Student: What are the two sequences?

Tutor: The target is a Spo0B domain-containing protein from Sporosarcina: MKKSELTVRDAMKFARHDFLNELQLILMHMDLNNVPEARRKLLDATERMRIDSQISGLDMPVLETWLLTFDWNYIAFSKVLKTSIVPRKSDRKADDQAIVEVLDDICQQLVNGADPYADCVVNILVTTTGDEWEVSLSLPGQTAPIVWNDVYEKDWTAKLSVDNEYWTFTFRGQ

The starting design is an 80-residue minibinder: DIFAALFEALALFFPFADDDDEERFLDIFRRIVEYFIENTDDPDDVYAFLDNAAATFPDDDDIQEILRELRRQYDASRSR

Structure prediction before any mutation:
């Protein structure tokens, strides 16, 4: 099945099933009197569910699906995803299909240039402020060369900022 | 304190769940409450836990019935 045919609904169904599976494993650890491991797994699963729930409130379905399925598409990376999303009833103007195509281009260039023995950690921060949304994709240290030109679309932008520690691609819009 | 974290997780999940999740959610909820009852010596702590659980999910008839059933079972176990 092509991954582009998955919907937010399908991705969220998998996330809910994974969460319930984790709770059942946590109960097993408690039955075996392994409370520290149970607590660790519980905190991890709860944070994952909180993030997935917040993403579903972004109201950008193609981008939401991309965020929720990142680990399936880019297994070579370690993802650190953080969110601060206030769900709102709003008409999002940005073309999230176009945004995802740019995100995929960045990630494909990273895969093609990656040292297979180096861990590549991708930090993703998704926030909303008022009517605005922002997705920051940060890559620590020196990364493989990426061919990049900033994007200026009517309803959204994507800009690269580089410092000594990070390359940060910031997607922003309404 | 692990039980408080478990209830926080269930409360976070509850509004996110859909009809397909309900049976599994209720089964897991029952098992968490049963585990608490089996591993708690002080009856006052058991009743406080059951009251807190009922207050956490006040509008779910299935959860309320599970808690009433487990309370009846606990009361019966204490009278022996």
């Amino acid at each position: 099945m092509k991954k582009s045919e998955l919907t937010v609904r399908d991705a969220m169904k998998f996330a809910r099933h994974d969460f319930l599976n984790e709770l059942q494993l946590i109960l097993m650890h408690m039955d075996l009197n392994n409370v520290p491991e149970a607590r660790r797994k519980l905190l991890d699963a709860t944070e994952r569910m909180r993030i997935d729930s917040q993403i579903s409130g972004l109201d950008m379905p193609v981008l939401e699906t991309w965020l929720l399925t990142f680990d399936w598409n880019y297994i070579a990376f370690s993802k650190v995803l953080k969110t601060s999303i206030v769900p709102r009833k709003s008409d999002r103007k940005a073309d999230d299909q176009a945004i995802v195509e740019v995100l995929d281009d960045i990630c494909q260039q990273l895969v093609n240039g990656a040292d297979p023995y180096a861990d590549c950690v991708v930090n993703i921060l998704v926030t909303t402020t008022g009517d605005e949304w922002e997705v920051s994709l940060s890559l620590p240290g020196q990364t493989a060369p990426i061919v990049w030109n900033d994007v200026y679309e009517k309803d959204w932008t994507a800009k690269l900022s580089v410092d000594n520690e990070y390359w940060t691609f910031t997607f922003r819009g309404q | 304190d692990i039980f408080a974290a478990l209830f926080e997780a269930l409360a976070l999940f509850f509004p996110f769940a859909d009809d397909d999740d309900e049976e599994r959610f209720l089964d897991i909820f029952r098992r968490i409450v049963e585990y608490f009852i089996e591993n708690t010596d002080d009856p006052d702590d058991v009743y406080a836990f059951l009251d807190n659980a009922a207050a956490t999910f006040p509008d779910d008839d299935d959860i309320q019935e599970i808690l009433r059933e487990l309370r009846r079972q606990y009361d019966a176990s204490r009278s022996r």

Every structure and outcome here comes from computational prediction, not from measurement.

Student: What is the site like?

Tutor: It is helical, with a hydrophobic stretch including target F19, L20, L23, L27, M30, L42 and M49. Around it lie the target's basic K13, R16, R39 and R50, polar N21 and Q24, and acidic D31. The binder covers it with its first two helices and their connecting loop.

Student: What happens with A17D+R24V?

Tutor: Binder A17, in the loop, grazes target R16. Binder R24, in helix 2, lies against target L20 and hydrogen-bonds to target N21 and Q24. Predicted binding is weaker, with no reliable pose. Valine cannot make those hydrogen bonds, though either replacement could be responsible.

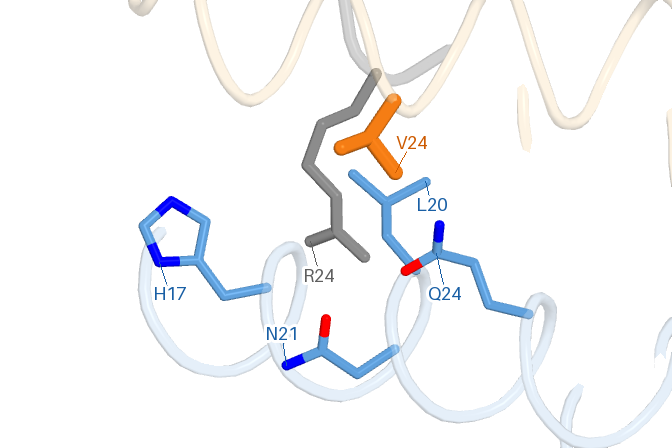
R24V beside target H17, L20, N21 and Q24, with the old side chain gray, the new one orange and target residues blue. Here and below, any dashes link polar atoms that lie close in one sampled model; some don't hold up in repeat predictions, and the text doesn't count them.

Student: And F16E?

Tutor: Binder F16, in helix 1, rests on target S53. The replacement is predicted to be damaging, and the binder has no dependable placement. This spot may prefer a nonpolar side chain to a charge.

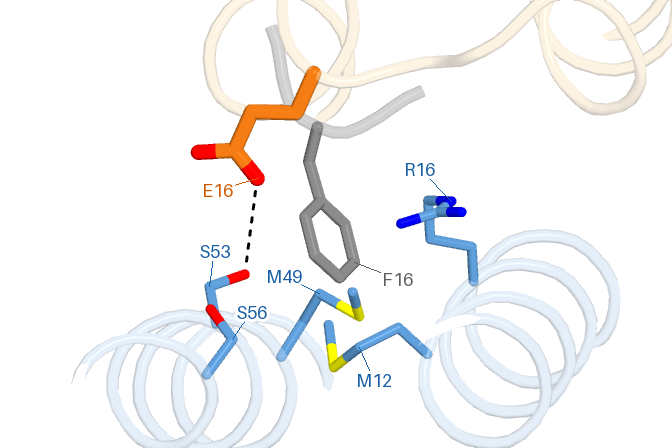
F16E with target R16, M49 and S53.

Student: What about R24Q?

Tutor: Again this replaces the arginine touching target L20, N21 and Q24. Predicted binding is stronger, so this becomes the parent sequence. Glutamine keeps those contacts and also packs against target Q24, while binder R31 gains a salt bridge to target D31. A shorter, neutral amide probably fits the target's amides better.

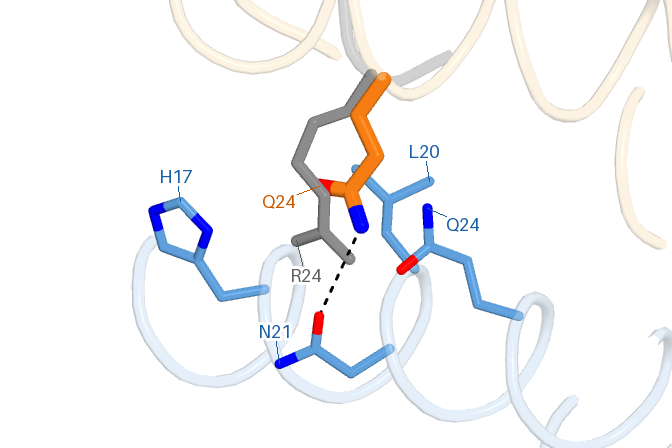
R24Q among target H17, L20, N21 and Q24.

Student: How does A17V fare?

Tutor: The alanine only brushes target R16. With valine, the design is expected to be a weaker binder. Valine makes no lasting contact, and although binder F16 gains target R16, helix 1 loses contacts with target A38, T46 and M49. A branched residue in the loop may shift that helix.

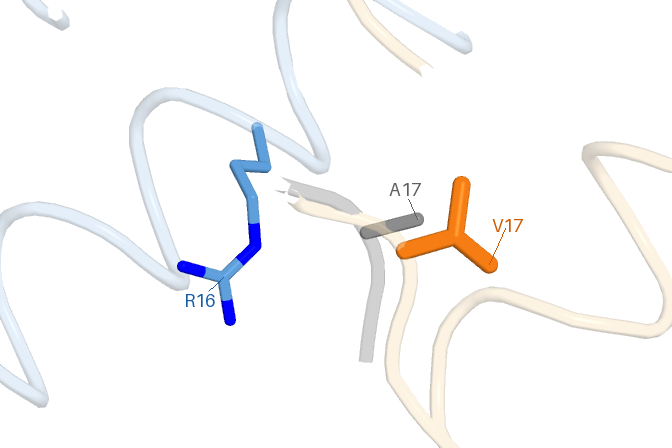
A17V near target R16.

Student: What does F13W+F16S+D21Q do?

Tutor: Binder F13 sits against target R16, F19 and L20. Binder F16 touches target S53, and its backbone hydrogen-bonds to target R16. Binder D21 contacts target L20 and forms a salt bridge with target R16. Predicted binding is much weaker, without a credible pose. Crowding, lost packing and lost charge could each contribute.

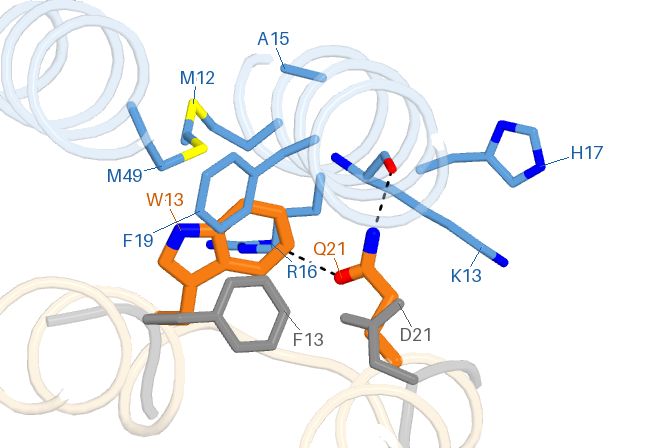
F13W and D21Q with target K13, R16, F19 and M49.

Student: And I2V+E8R+F25W?

Tutor: Binder I2 nestles against target M30, A38 and R39, binder E8 pairs with target R50, and binder F25 skims target L20. The combination is predicted to be severely damaging, and no trustworthy pose emerges. Arginine facing target R50 may be repelled, but the three effects cannot be separated.

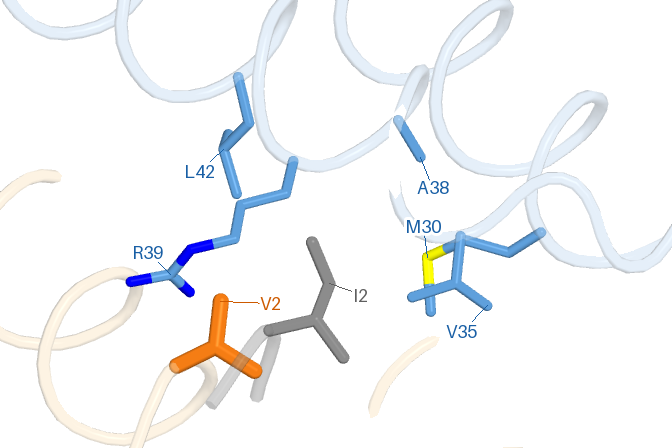
I2V, laid onto the parent sequence's pose, with target M30, V35, A38, R39 and L42.

Student: What about D18E+D20E?

Tutor: Binder D18, in the loop, forms a salt bridge with target R16, and binder D20, in helix 2, forms one with target K13. The design is expected to be a stronger binder and becomes the parent sequence. Binder E20 now bridges both basic residues, packs against target K13 and hydrogen-bonds to target H17. Binder E18 trades its bridge for packing on target R16, and the packing of binder A9 on target T46 and binder D21 on target R16 is lost. Glutamate's longer reach plausibly helps, though neither replacement is seen alone.

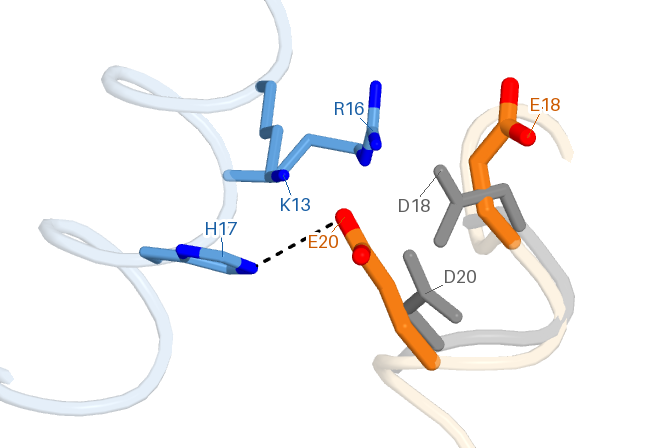
D18E and D20E with target K13, R16 and H17.

Student: What comes of D1H?

Tutor: Binder D1 makes a backbone hydrogen bond with target R39. With histidine, predicted binding is far weaker. It hardly reaches that arginine, and binder R31 loses its bridge to target D31. An acid may suit this basic neighbor, although the contacts scarcely explain so large an effect.

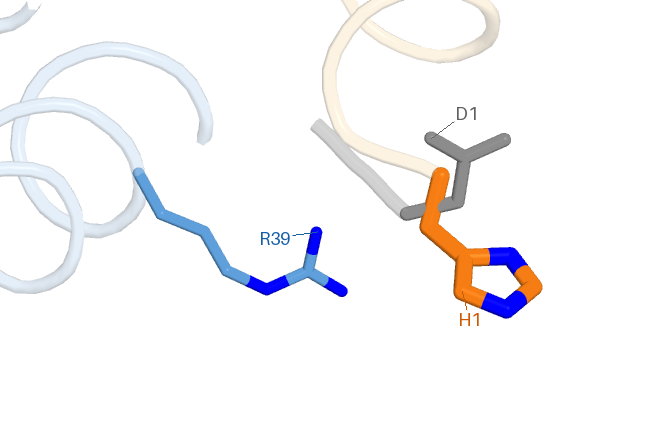
D1H beside target R39.

Student: And A9W+E20Y+R31D?

Tutor: Binder A9 lightly touches target F19, L42 and T46. Binder E20 engages target K13, R16 and H17, while binder R31 lies on target L27 and pairs with target D31. This is expected to be a much weaker binder, with no settled pose. Possible causes include tryptophan crowding a tight space, lost salt bridges, and aspartate facing the target's aspartate.

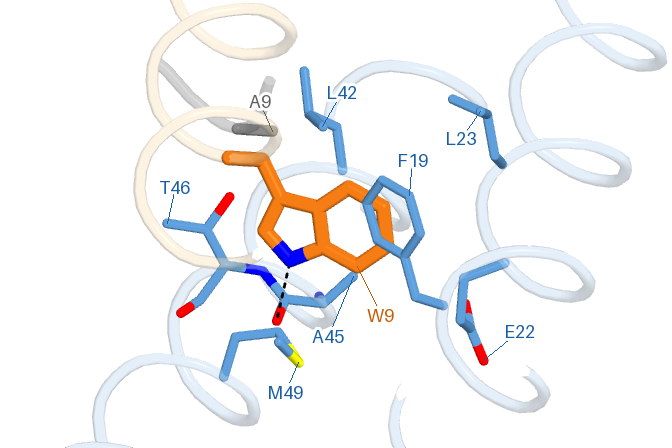
A9W among target F19, L23, L42, T46 and M49.

Student: What does E8R do alone?

Tutor: In this parent sequence, binder E8 has no persistent target contact. The replacement is predicted to be damaging. Arginine finds no partner either; binder D1 gains a bridge to target R39, while binder R31 loses its bridge to target D31. Positive charge near target R50 may be unfavorable, but the contacts leave the cause open.

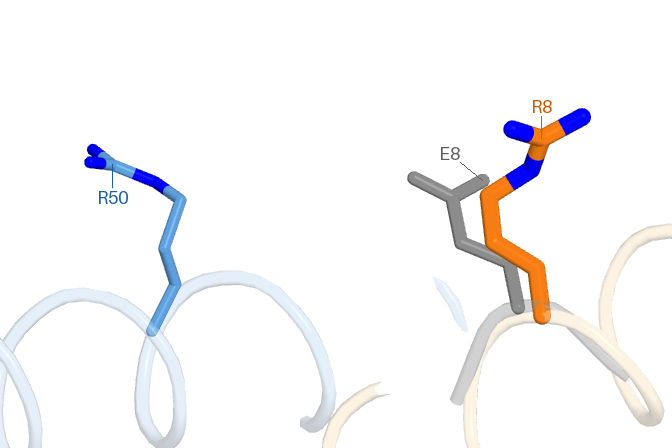
E8R near target R50.

Student: How about A5F+L12A+R31K?

Tutor: Binder A5 touches target L42, binder L12 lies across target T46, M49 and R50, and binder R31 meets target L27 and D31. Predicted binding is much weaker, and the pose is uncertain. Trimming the leucine probably costs packing, but the other replacements may matter too.

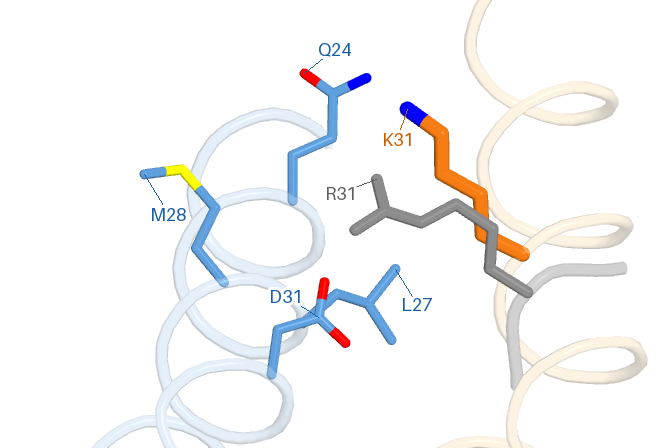
R31K with target Q24, L27, M28 and D31.

Student: And E18F?

Tutor: Binder E18 leans on target R16. Phenylalanine here is predicted to be very damaging. It still touches that arginine, as binder F16 now does, but binder E20 loses its bridge to it, and helix 1 loses contacts with target A38 and T46. The ring may disturb the acidic cluster around target R16.

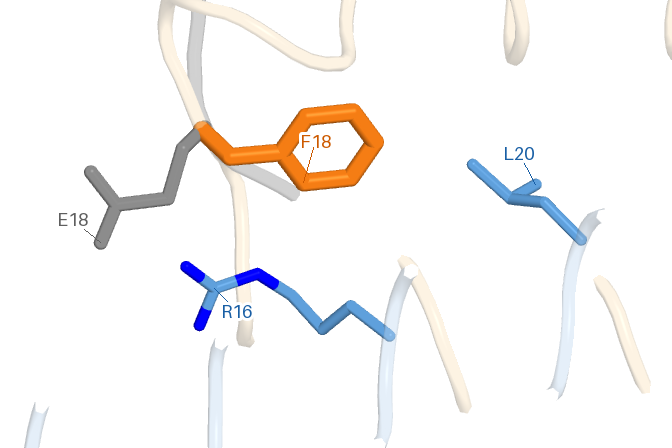
E18F with target R16 and L20.

Student: What happens with I2W+L12W?

Tutor: Binder I2 fits against target M30, V35, A38 and R39, and binder L12 against target T46, M49 and R50. The design is expected to be a far weaker binder and lacks a convincing pose. Tryptophan may be too bulky at one or both positions.

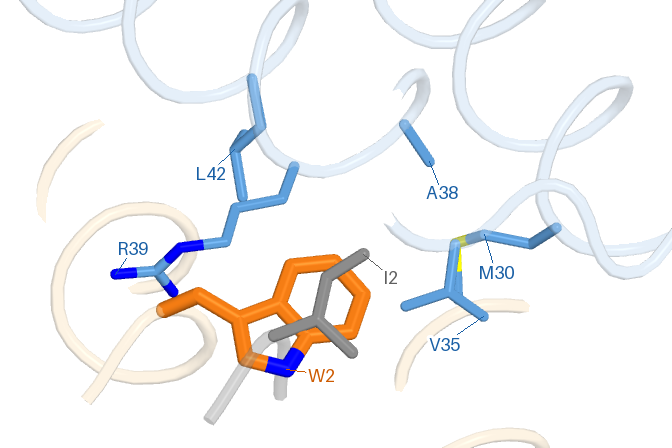
I2W among target M30, V35, A38, R39 and L42.

Student: What about I63V?

Tutor: Binder I63, in helix 4, makes no regular contact with the target. The replacement is predicted to be tolerated, with essentially no change, and the parent sequence stays. Valine is also out of contact, which probably explains this.

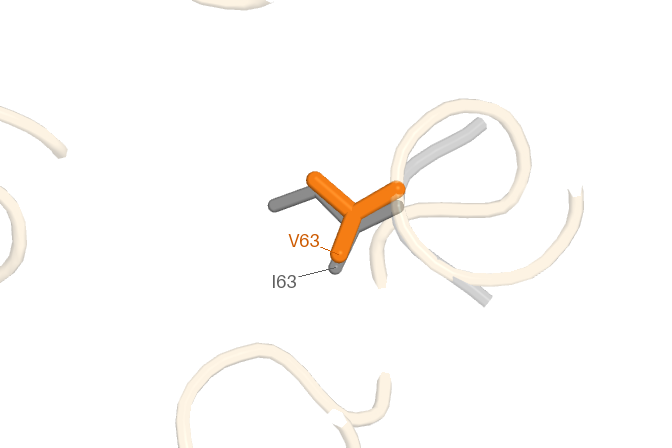
I63V, with no target residue close enough to draw.

Student: And I2G+F13D+Q24L?

Tutor: Binder I2 covers the patch around target M30, and binder F13 touches target R16, F19, L20 and M49. Binder Q24 rests on target L20 and hydrogen-bonds to target N21 and Q24. Predicted binding is far weaker, with no reliable pose. Two hydrophobic side chains and a hydrogen-bonding one go together, so the cause is unclear.

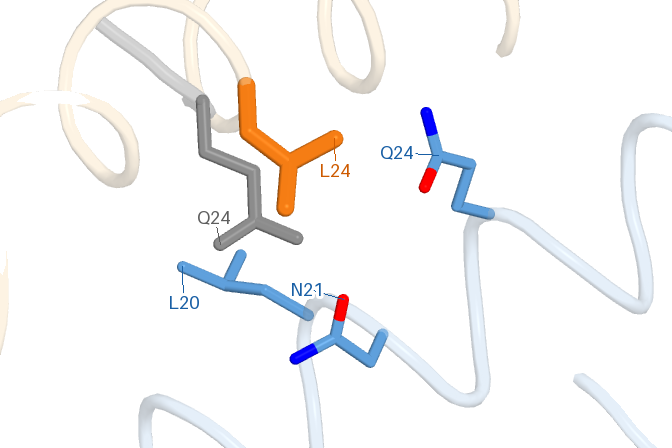
Q24L with target L20, N21 and Q24.

Student: What does Q24L do by itself?

Tutor: It replaces only the glutamine that meets target L20, N21 and Q24. That alone is predicted to be severely damaging, again leaving no dependable pose. Leucine is similar in size but cannot hydrogen-bond through its side chain. The position seems to need polarity, which also fits the results with arginine and valine.

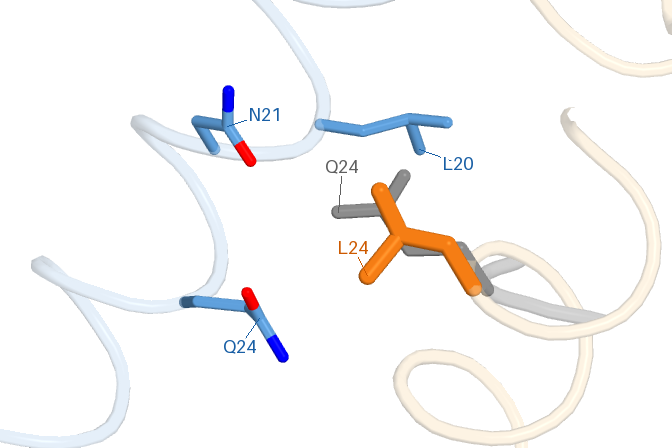
Q24L alone, facing target L20, N21 and Q24.

Student: How does A5L+F16M+N52D fare?

Tutor: Binder A5 touches target L42, and binder F16 meets target S53 and, through its backbone, target R16. Binder N52, in helix 3, has no stable target contact. Predicted binding is stronger, making this the parent sequence. Binder L5 reaches target R39, L42 and L43, binder M16 packs against target M49 and S53, and binder D52 stays out of contact. Broader nonpolar packing is the likely reason, though no single replacement can be credited.

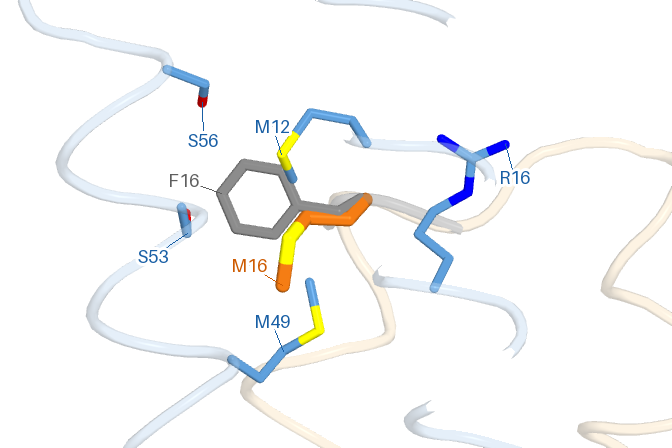
F16M with target R16, M49 and S53.

Student: And L12G?

Tutor: Binder L12 spans target T46, M49 and R50. With glycine, the design is expected to be a weaker binder. Those contacts vanish, binder L5 loses target L42, and binder M16 loses target S53. Glycine probably leaves a gap and loosens helix 1.

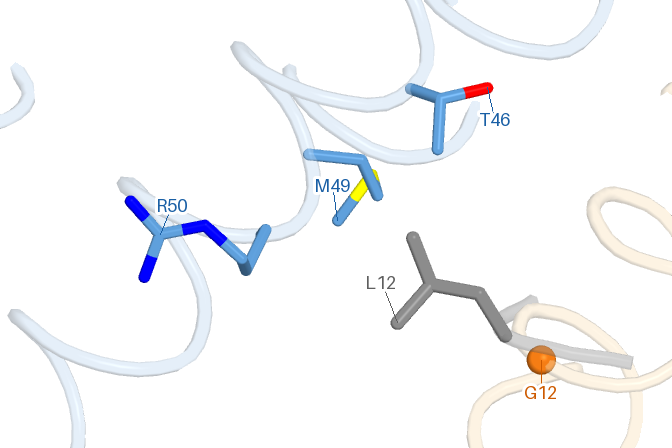
L12G with target T46, M49 and R50.

Student: Which design is best overall?

Tutor: The one carrying A5L+F16M+D18E+D20E+R24Q+N52D. It has a confidently modelled interface, and its predicted binding is much stronger than the starting design's.

Its sequence is: DIFALLFEALALFFPMAEDEDEEQFLDIFRRIVEYFIENTDDPDDVYAFLDDAAATFPDDDDIQEILRELRRQYDASRSR

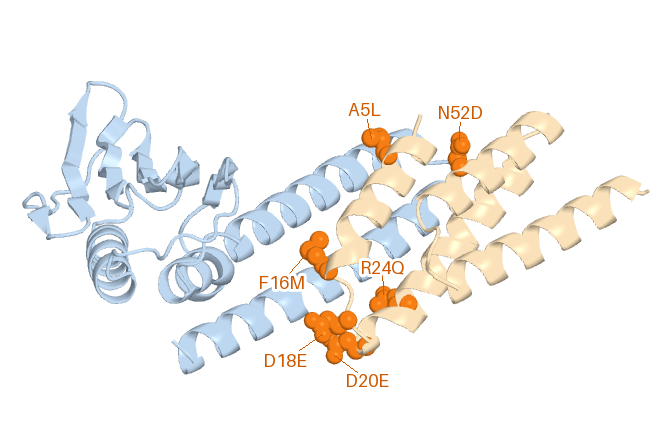
The final complex, with the target pale blue, the binder pale orange and side chains that differ from the start as orange spheres.

Student: So what does this target want from a binder?

Tutor: The predictions favor a nonpolar face on helix 1. Binder I2, F3, L5 and L6 cover the region around target M30 and L42, while binder L12, F13 and M16 cover target F19, L20, T46, M49 and S53. On helix 2, binder I28, I32 and Y35 continue the packing over target L23, L27 and M30, with binder R31 also on target L27.

They also favor acids at binder positions 18, 20 and 21, facing target K13 and R16, and glutamine at binder 24 to hydrogen-bond with target N21 and Q24.

On the binder, single replacements argue against histidine at 1, arginine at 8, glycine at 12, glutamate at 16, valine at 17, phenylalanine at 18 and leucine at 24. Every design that adds tryptophan is also predicted to bind much more weakly, though each carries more than one replacement.